The nanobody covered a patch of an RNA-binding S4 domain-containing protein from an Oscillospiraceae bacterium, where the end of a helix meets neighbouring loops. The surface is largely polar, with an exposed phenylalanine and valine. All structures and outcomes described here came from computation, and none was measured in an experiment.

Target sequence: MKTNTVTISTEFIRLDAFLKLTGEAPSGGQAKTWIQSGRITVNGEVCFQRGKKLRPGDNVGIGEEKTINVGSE

Starting nanobody: QVQLVESGGGLVQAGGSLRLSCAASGRTSNIYASGWFRQAPGKEREFVAVVSLSSGDSDYAHSVKGRFTISRDNAKNTVYLQMNSLKPEDTAVYYCAVLDSSRPPGEWAYWGQGTQVTVSS

A model of the two together, with the target as the first chain:
Amino acid sequence: MKTNTVTISTEFIRLDAFLKLTGEAPSGGQAKTWIQSGRITVNGEVCFQRGKKLRPGDNVGIGEEKTINVGSE
Amino acid sequence: QVQLVESGGGLVQAGGSLRLSCAASGRTSNIYASGWFRQAPGKEREFVAVVSLSSGDSDYAHSVKGRFTISRDNAKNTVYLQMNSLKPEDTAVYYCAVLDSSRPPGEWAYWGQGTQVTVSS
């Protein structure tokens, strides 16, 4: 499993926006599809909430291939 | 193997309500989410709603948000779709599907045969 850290400059970021920020989801439609189909986990639990607020210290799993840690600048 | 059986479809007047059921049987212990899709004649199958069987978290297509509610009864291995304020545009075959932890994340593992919903104006 590949693990990266991507930093945010704000207190939090929406899950769908984070997927776009990281470049993993090239569009909002792709991010929505991934979230609605259960491809995305937040802190190890499947998350269907596109507006889930992510903060530094959270991690986002994408399928079985990637985990992205949310960091601070 | 998992088998899914939808029920509750039918003919209803615009503005009316229907409740669809999706009963799961077989090896259901790895199912962690259930969803509804629909396909109208001449159109691609589209997402309607999803619910987590563990947390109850849900999401909806924009076109049904506020009118449809997905819910679960884990004791019965059954998921429901309450459809209120129905419109002719909701006419479609409705399919239930499940996510199963034995399959890759994001792959819908099993599908029902569908139930027809027809909304007359």

Numbering runs sequentially along each chain, without an antibody scheme. At the start, the binder's A33, V50, S52 and L99 surrounded the target's F48, and Y32 lay against V46. The binder's F47, D59 and W108 met the target's helix at Q36 and S37, and D59 also formed a salt bridge with target R50. Below, changed residues are always the binder's, and the residues they touch are the target's.

## Step 1: position 105

P105->L replaced a CDR3 proline that rested against G63 and E64. The variant was level with the starting design by the score, so it was not kept. Leucine reached R39 as well, but that extra contact brought no evident benefit.

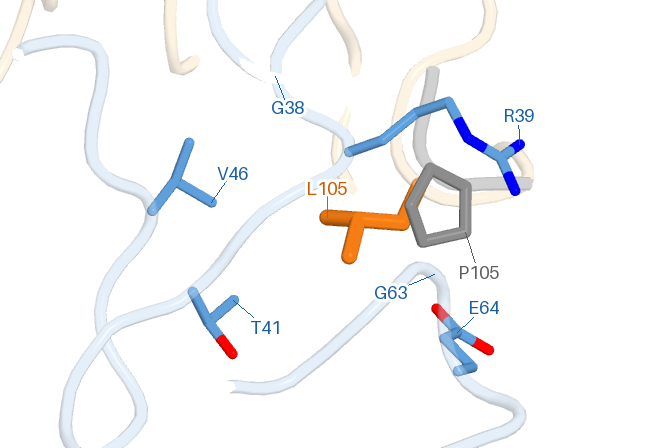
P105->L near target R39, G63 and E64, with the old side chain gray, the new one orange and target residues blue. Only one of the repeated predictions is pictured each time, with dashes for its possible hydrogen bonds; the text goes by what most predictions agree on, which may be fewer bonds.

## Step 2: position 106

G106->T added a branched side chain where glycine had grazed S37, G38 and R39. It came out far behind in the prediction, and the complex could not be modelled reliably. The loop may need glycine's small size or backbone freedom to approach the helix end.

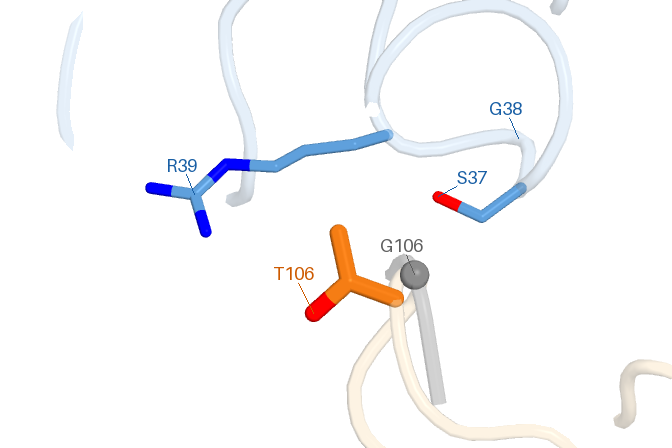
G106->T laid onto the earlier design's pose, near target S37, G38 and R39.

## Step 3: position 105

P105->I again replaced the proline lying against G63 and E64. This design was superior by the score and became the running best. Isoleucine added R39 and made a backbone hydrogen bond to E64, while the binder's W108 gained one to the backbone of S37. The binder's D57 lost its hydrogen bond to Q49, and L99 eased off F48. Since leucine had also removed the proline and reached R39, isoleucine's branching near the backbone probably mattered in seating the loop.

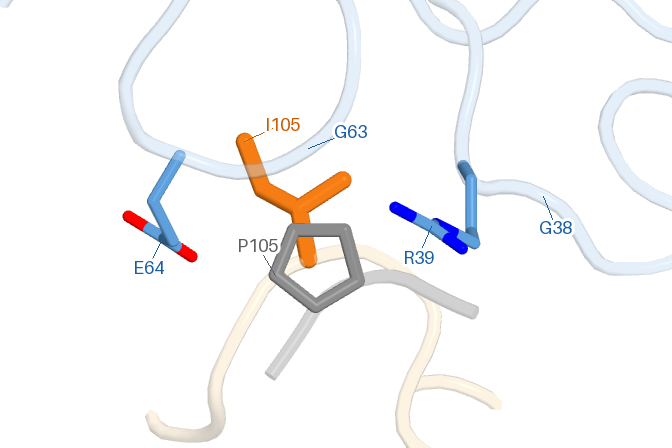
P105->I beside target R39, G63 and E64.

## Step 4: position 33

A33->S put a hydroxyl on the CDR1 alanine that touched F48. The prediction placed it far behind the running best, with no dependable binding geometry. A polar group was probably costly to bury against the aromatic ring.

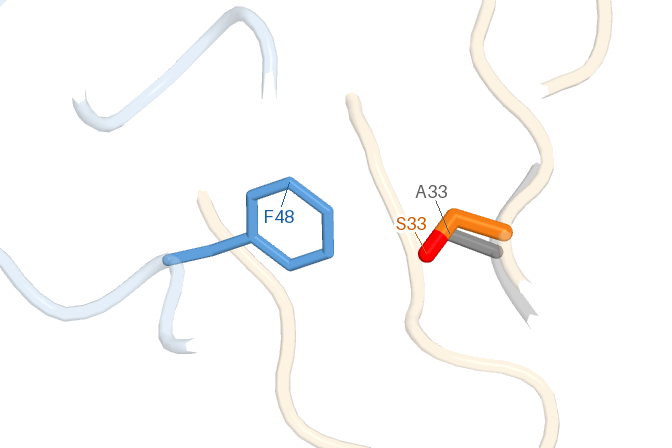
A33->S next to target F48.

## Step 5: position 52

S52->F enlarged a CDR2 serine that also bordered F48. By the score it was greatly inferior. No trustworthy arrangement emerged, which suggested that there was too little room for another ring.

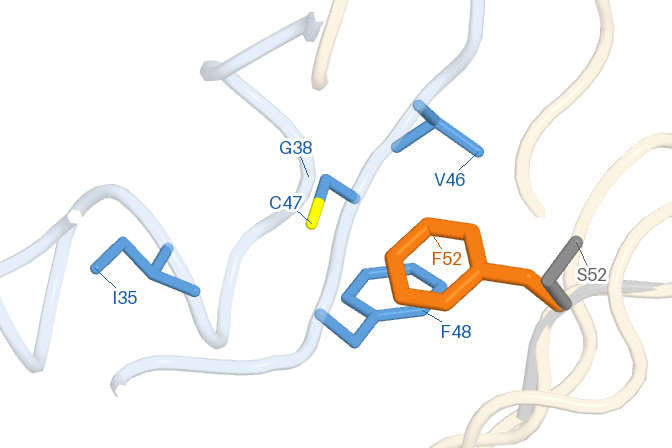
S52->F laid onto the earlier design's pose, near target V46, C47 and F48.

## Step 6: positions 99 and 103

L99->Y/R103->Y introduced tyrosines into CDR3, where leucine had brushed S37, G38 and F48 and arginine had skimmed E64. The pair came out far behind in the prediction, and the binder's placement became uncertain. Crowding near F48 was plausible, but neither change could be blamed alone.

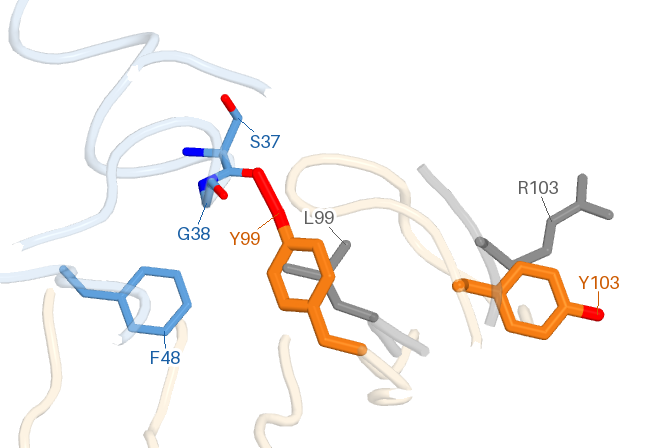
L99->Y/R103->Y, with target S37, G38 and F48.

## Step 7: position 58

S58->N changed a CDR2 serine whose backbone hydrogen-bonded to Q49. It came out ahead in the prediction and was carried forward. The hydrogen bond disappeared and asparagine only grazed F48 and Q49, so the contacts did not explain the gain.

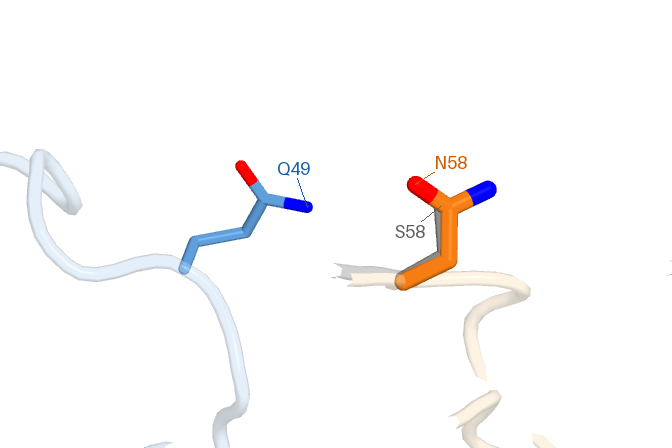
S58->N near target Q49.

## Step 8: position 52

S52->G removed the small side chain touching F48. The result was much inferior by the score. Glycine hardly met the ring, and although the binder's L99 regained it, the hydrogen bonds from I105 to E64 and W108 to S37 were lost. Serine may have provided a snug fit that kept the whole interface aligned.

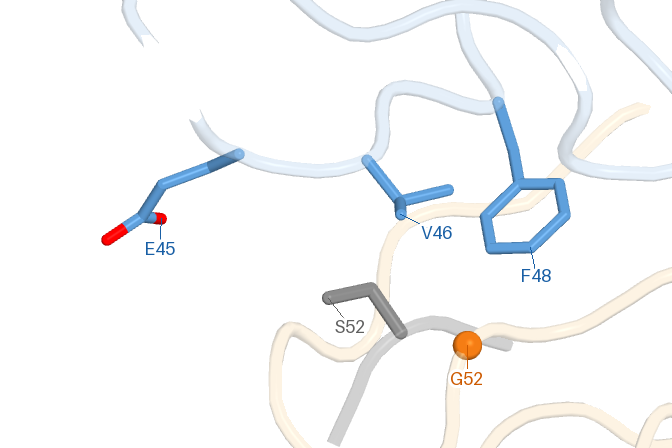
S52->G with target E45, V46 and F48.

## Step 9: position 50

V50->Y replaced another neighbour of F48 with a large aromatic residue. This fell far behind in the prediction and yielded no convincing complex. Tyrosine probably took up space that the target's ring needed.

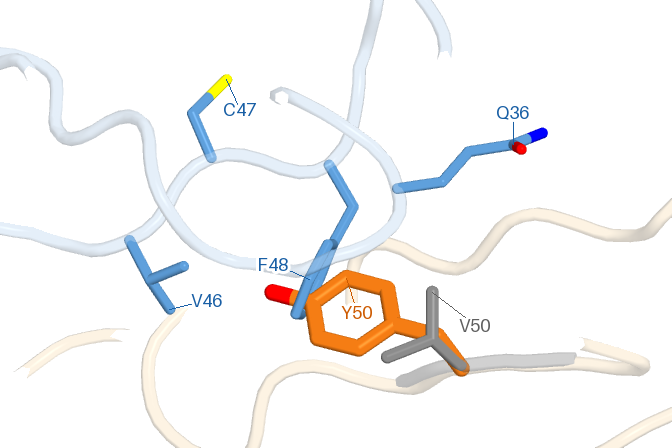
V50->Y laid onto the earlier design's pose, near target Q36, V46 and F48.

## Step 10: position 99

L99->F changed only the leucine lying loosely by S37, G38 and F48. It proved far inferior by the score, with no reliable placement. An aromatic residue here was thus damaging by itself, perhaps because a rigid ring fitted less well than leucine.

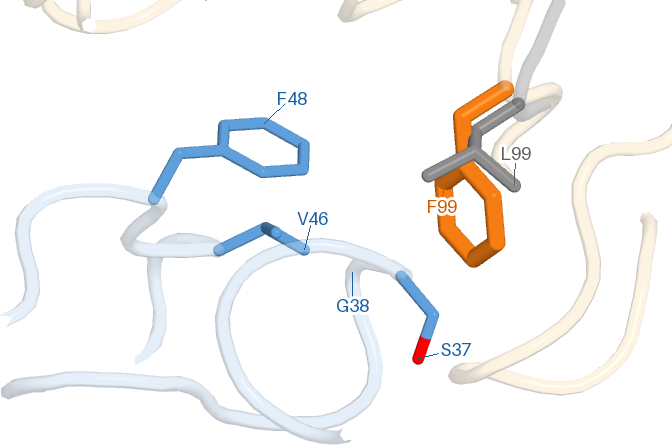
L99->F among target S37, G38, V46 and F48.

## Step 11: position 52

S52->L put an aliphatic side chain in place of the serine against F48. It came out behind in the prediction, though less severely than phenylalanine or glycine. Leucine still touched F48, so added hydrophobic bulk apparently did not improve the fit.

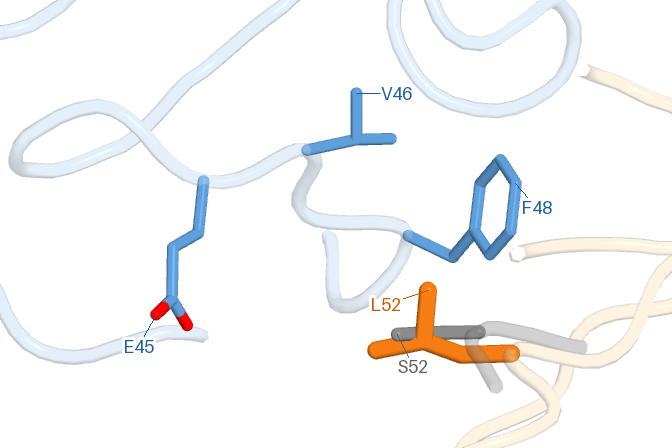
S52->L beside target V46 and F48.

## Step 12: positions 32, 57, 103 and 107

Y32->R/D57->G/R103->F/E107->V altered all three CDRs. Tyrosine had rested on V46 and aspartate on Q49, while arginine had skimmed E64 and glutamate had no lasting partner. The combination was superior by the score and became the running best.

G57 only brushed F48 and Q49, and the other new residues made no persistent contact. The gains lay elsewhere in the binder: L99 settled on V46, P104 met E64, and G106 formed a backbone-to-backbone hydrogen bond with G38. CDR3 seemed better seated, although no single change could be credited.

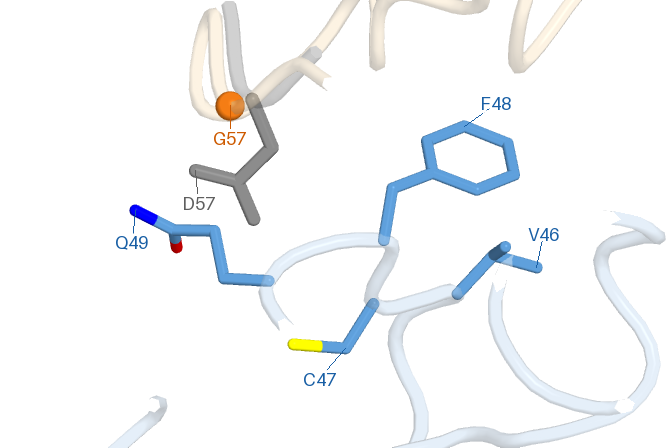
D57->G near target F48 and Q49.

## Step 13: position 34

S34->A changed a CDR1 serine with no regular target contact. The prediction put it ahead, and it was kept. Alanine stayed clear of the target too, and the binder's S54 lost a hydrogen bond to E45. The contacts offered no explanation, though better packing within the nanobody was possible.

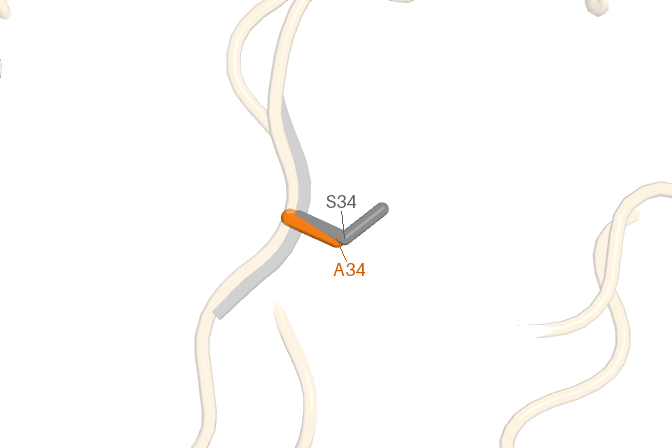
S34->A, with no target residue close enough to be drawn.

## Step 14: position 52

S52->V gave the serine bordering F48 a compact, branched replacement. By the score it was inferior to the running best. Valine kept the contact, and the binder's D59 and L99 also met F48, yet more contact did not help. Serine's size or its hydroxyl apparently suited this spot better.

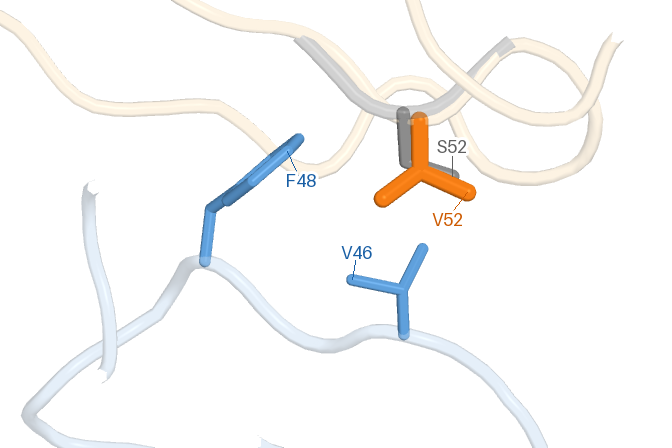
S52->V next to target V46 and F48.

## Step 15: positions 58, 99, 105 and 106

N58->D/L99->K/I105->L/G106->D changed a marginal neighbour of F48 and Q49 along with much of the CDR3 contact. L99 had touched V46, G106 had bonded to G38, and I105 had spanned R39, T41, G63 and E64. The set came out far behind in the prediction.

D58 remained marginal, while K99 touched F48 and hydrogen-bonded to the backbone of S37. L105 kept T41 and E64, including the backbone bond, but lost R39 and G63. D106 lost the G38 bond, P104 left E64, and W108 let go of S37. CDR3 had probably been unseated, though the responsible change was not isolated.

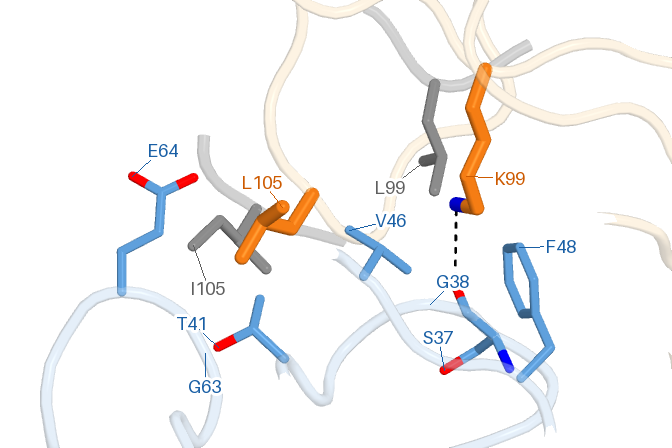
I105->L/L99->K with target S37, T41, F48 and E64.

## Step 16: positions 57 and 105

G57->R/I105->V enlarged the glycine skirting F48 and Q49 and shortened the isoleucine spanning R39, T41, G63 and E64. The pair was far inferior by the score, and no credible complex was found. Crowding by arginine or valine's shorter reach could each have contributed.

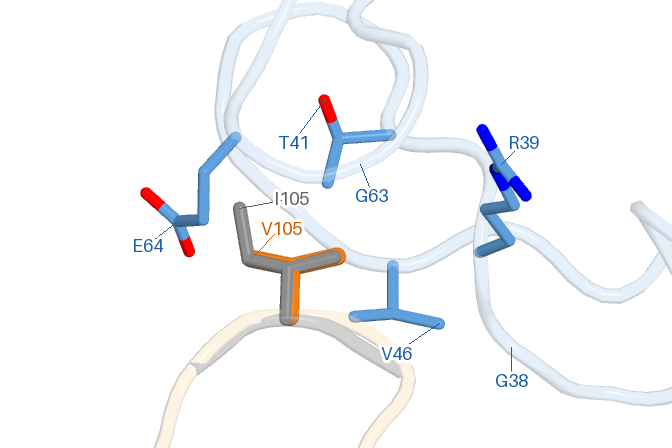
I105->V near target R39, T41, G63 and E64.

## Step 17: positions 51 and 54

V51->I/S54->V changed CDR2 residues that had only grazed F48 and E45, respectively. This design came out ahead in the prediction and became the running best. I51 stayed peripheral, but V54 lay against E45, and the binder's R32 formed a salt bridge with that glutamate, while S52 eased off F48. Closer engagement of E45 probably helped, though the credit belonged to the pair.

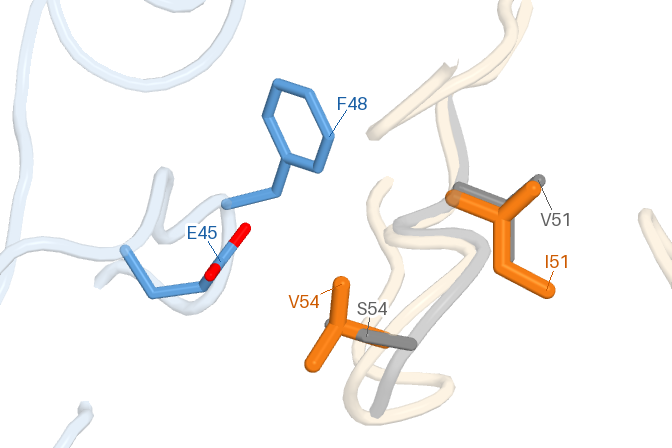
S54->V/V51->I with target E45 and F48.

## Step 18: position 51

I51->P replaced a residue at the fringe of F48. The score rated it greatly inferior, and the binder could not be placed with any certainty. Proline lacks a backbone NH and may have distorted the strand leading into CDR2.

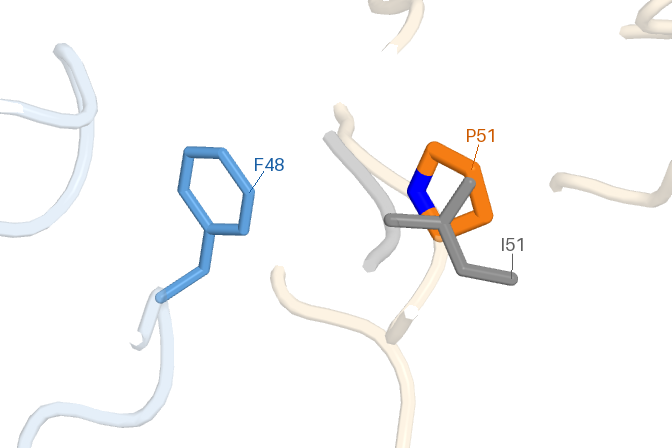
I51->P near target F48.

## The resulting design

The design from step 17 was the best overall, far ahead of the start in the prediction and with a confidently modelled interface. It carried Y32->R/S34->A/V51->I/S54->V/D57->G/S58->N/R103->F/P105->I/E107->V.

Final nanobody: QVQLVESGGGLVQAGGSLRLSCAASGRTSNIRAAGWFRQAPGKEREFVAVISLVSGGNDYAHSVKGRFTISRDNAKNTVYLQMNSLKPEDTAVYYCAVLDSSFPIGVWAYWGQGTQVTVSS

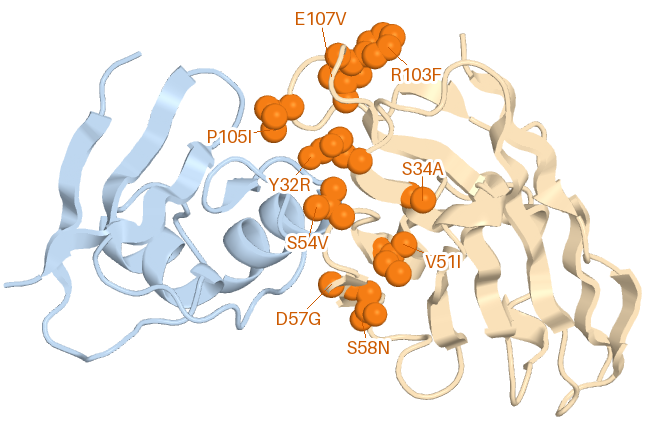
The whole final complex, with the target pale blue, the binder pale orange and side chains that differ from the start as orange spheres.

The predictions favored a compact, nonpolar seat for the target's F48, formed by the binder's A33, V50 and W108, with L99 on the neighbouring V46. Serine was preferred at binder position 52 over both smaller and larger replacements, even though its contact with F48 had faded by the end.

In CDR3, they favored isoleucine at 105, spanning the target's R39, T41, G63 and E64, and glycine at 106, bonding to the backbone of G38. The binder's W108 held target S37, and P104 rested on E64.

Around the edges, the best design met the target's E45 with a positive R32 and a small hydrophobic V54, and R50 with a negative D59. The binder's F47, D59 and the backbone of Y60 engaged target Q36, although F47, D59 and Y60 were never varied. Binder K65 lay near the like-charged target R50, a possible liability that went untested.

The predictions argued against aromatic residues at binder positions 50, 52 and 99, a hydroxyl at 33, proline at 51, and giving up the glycine at 106.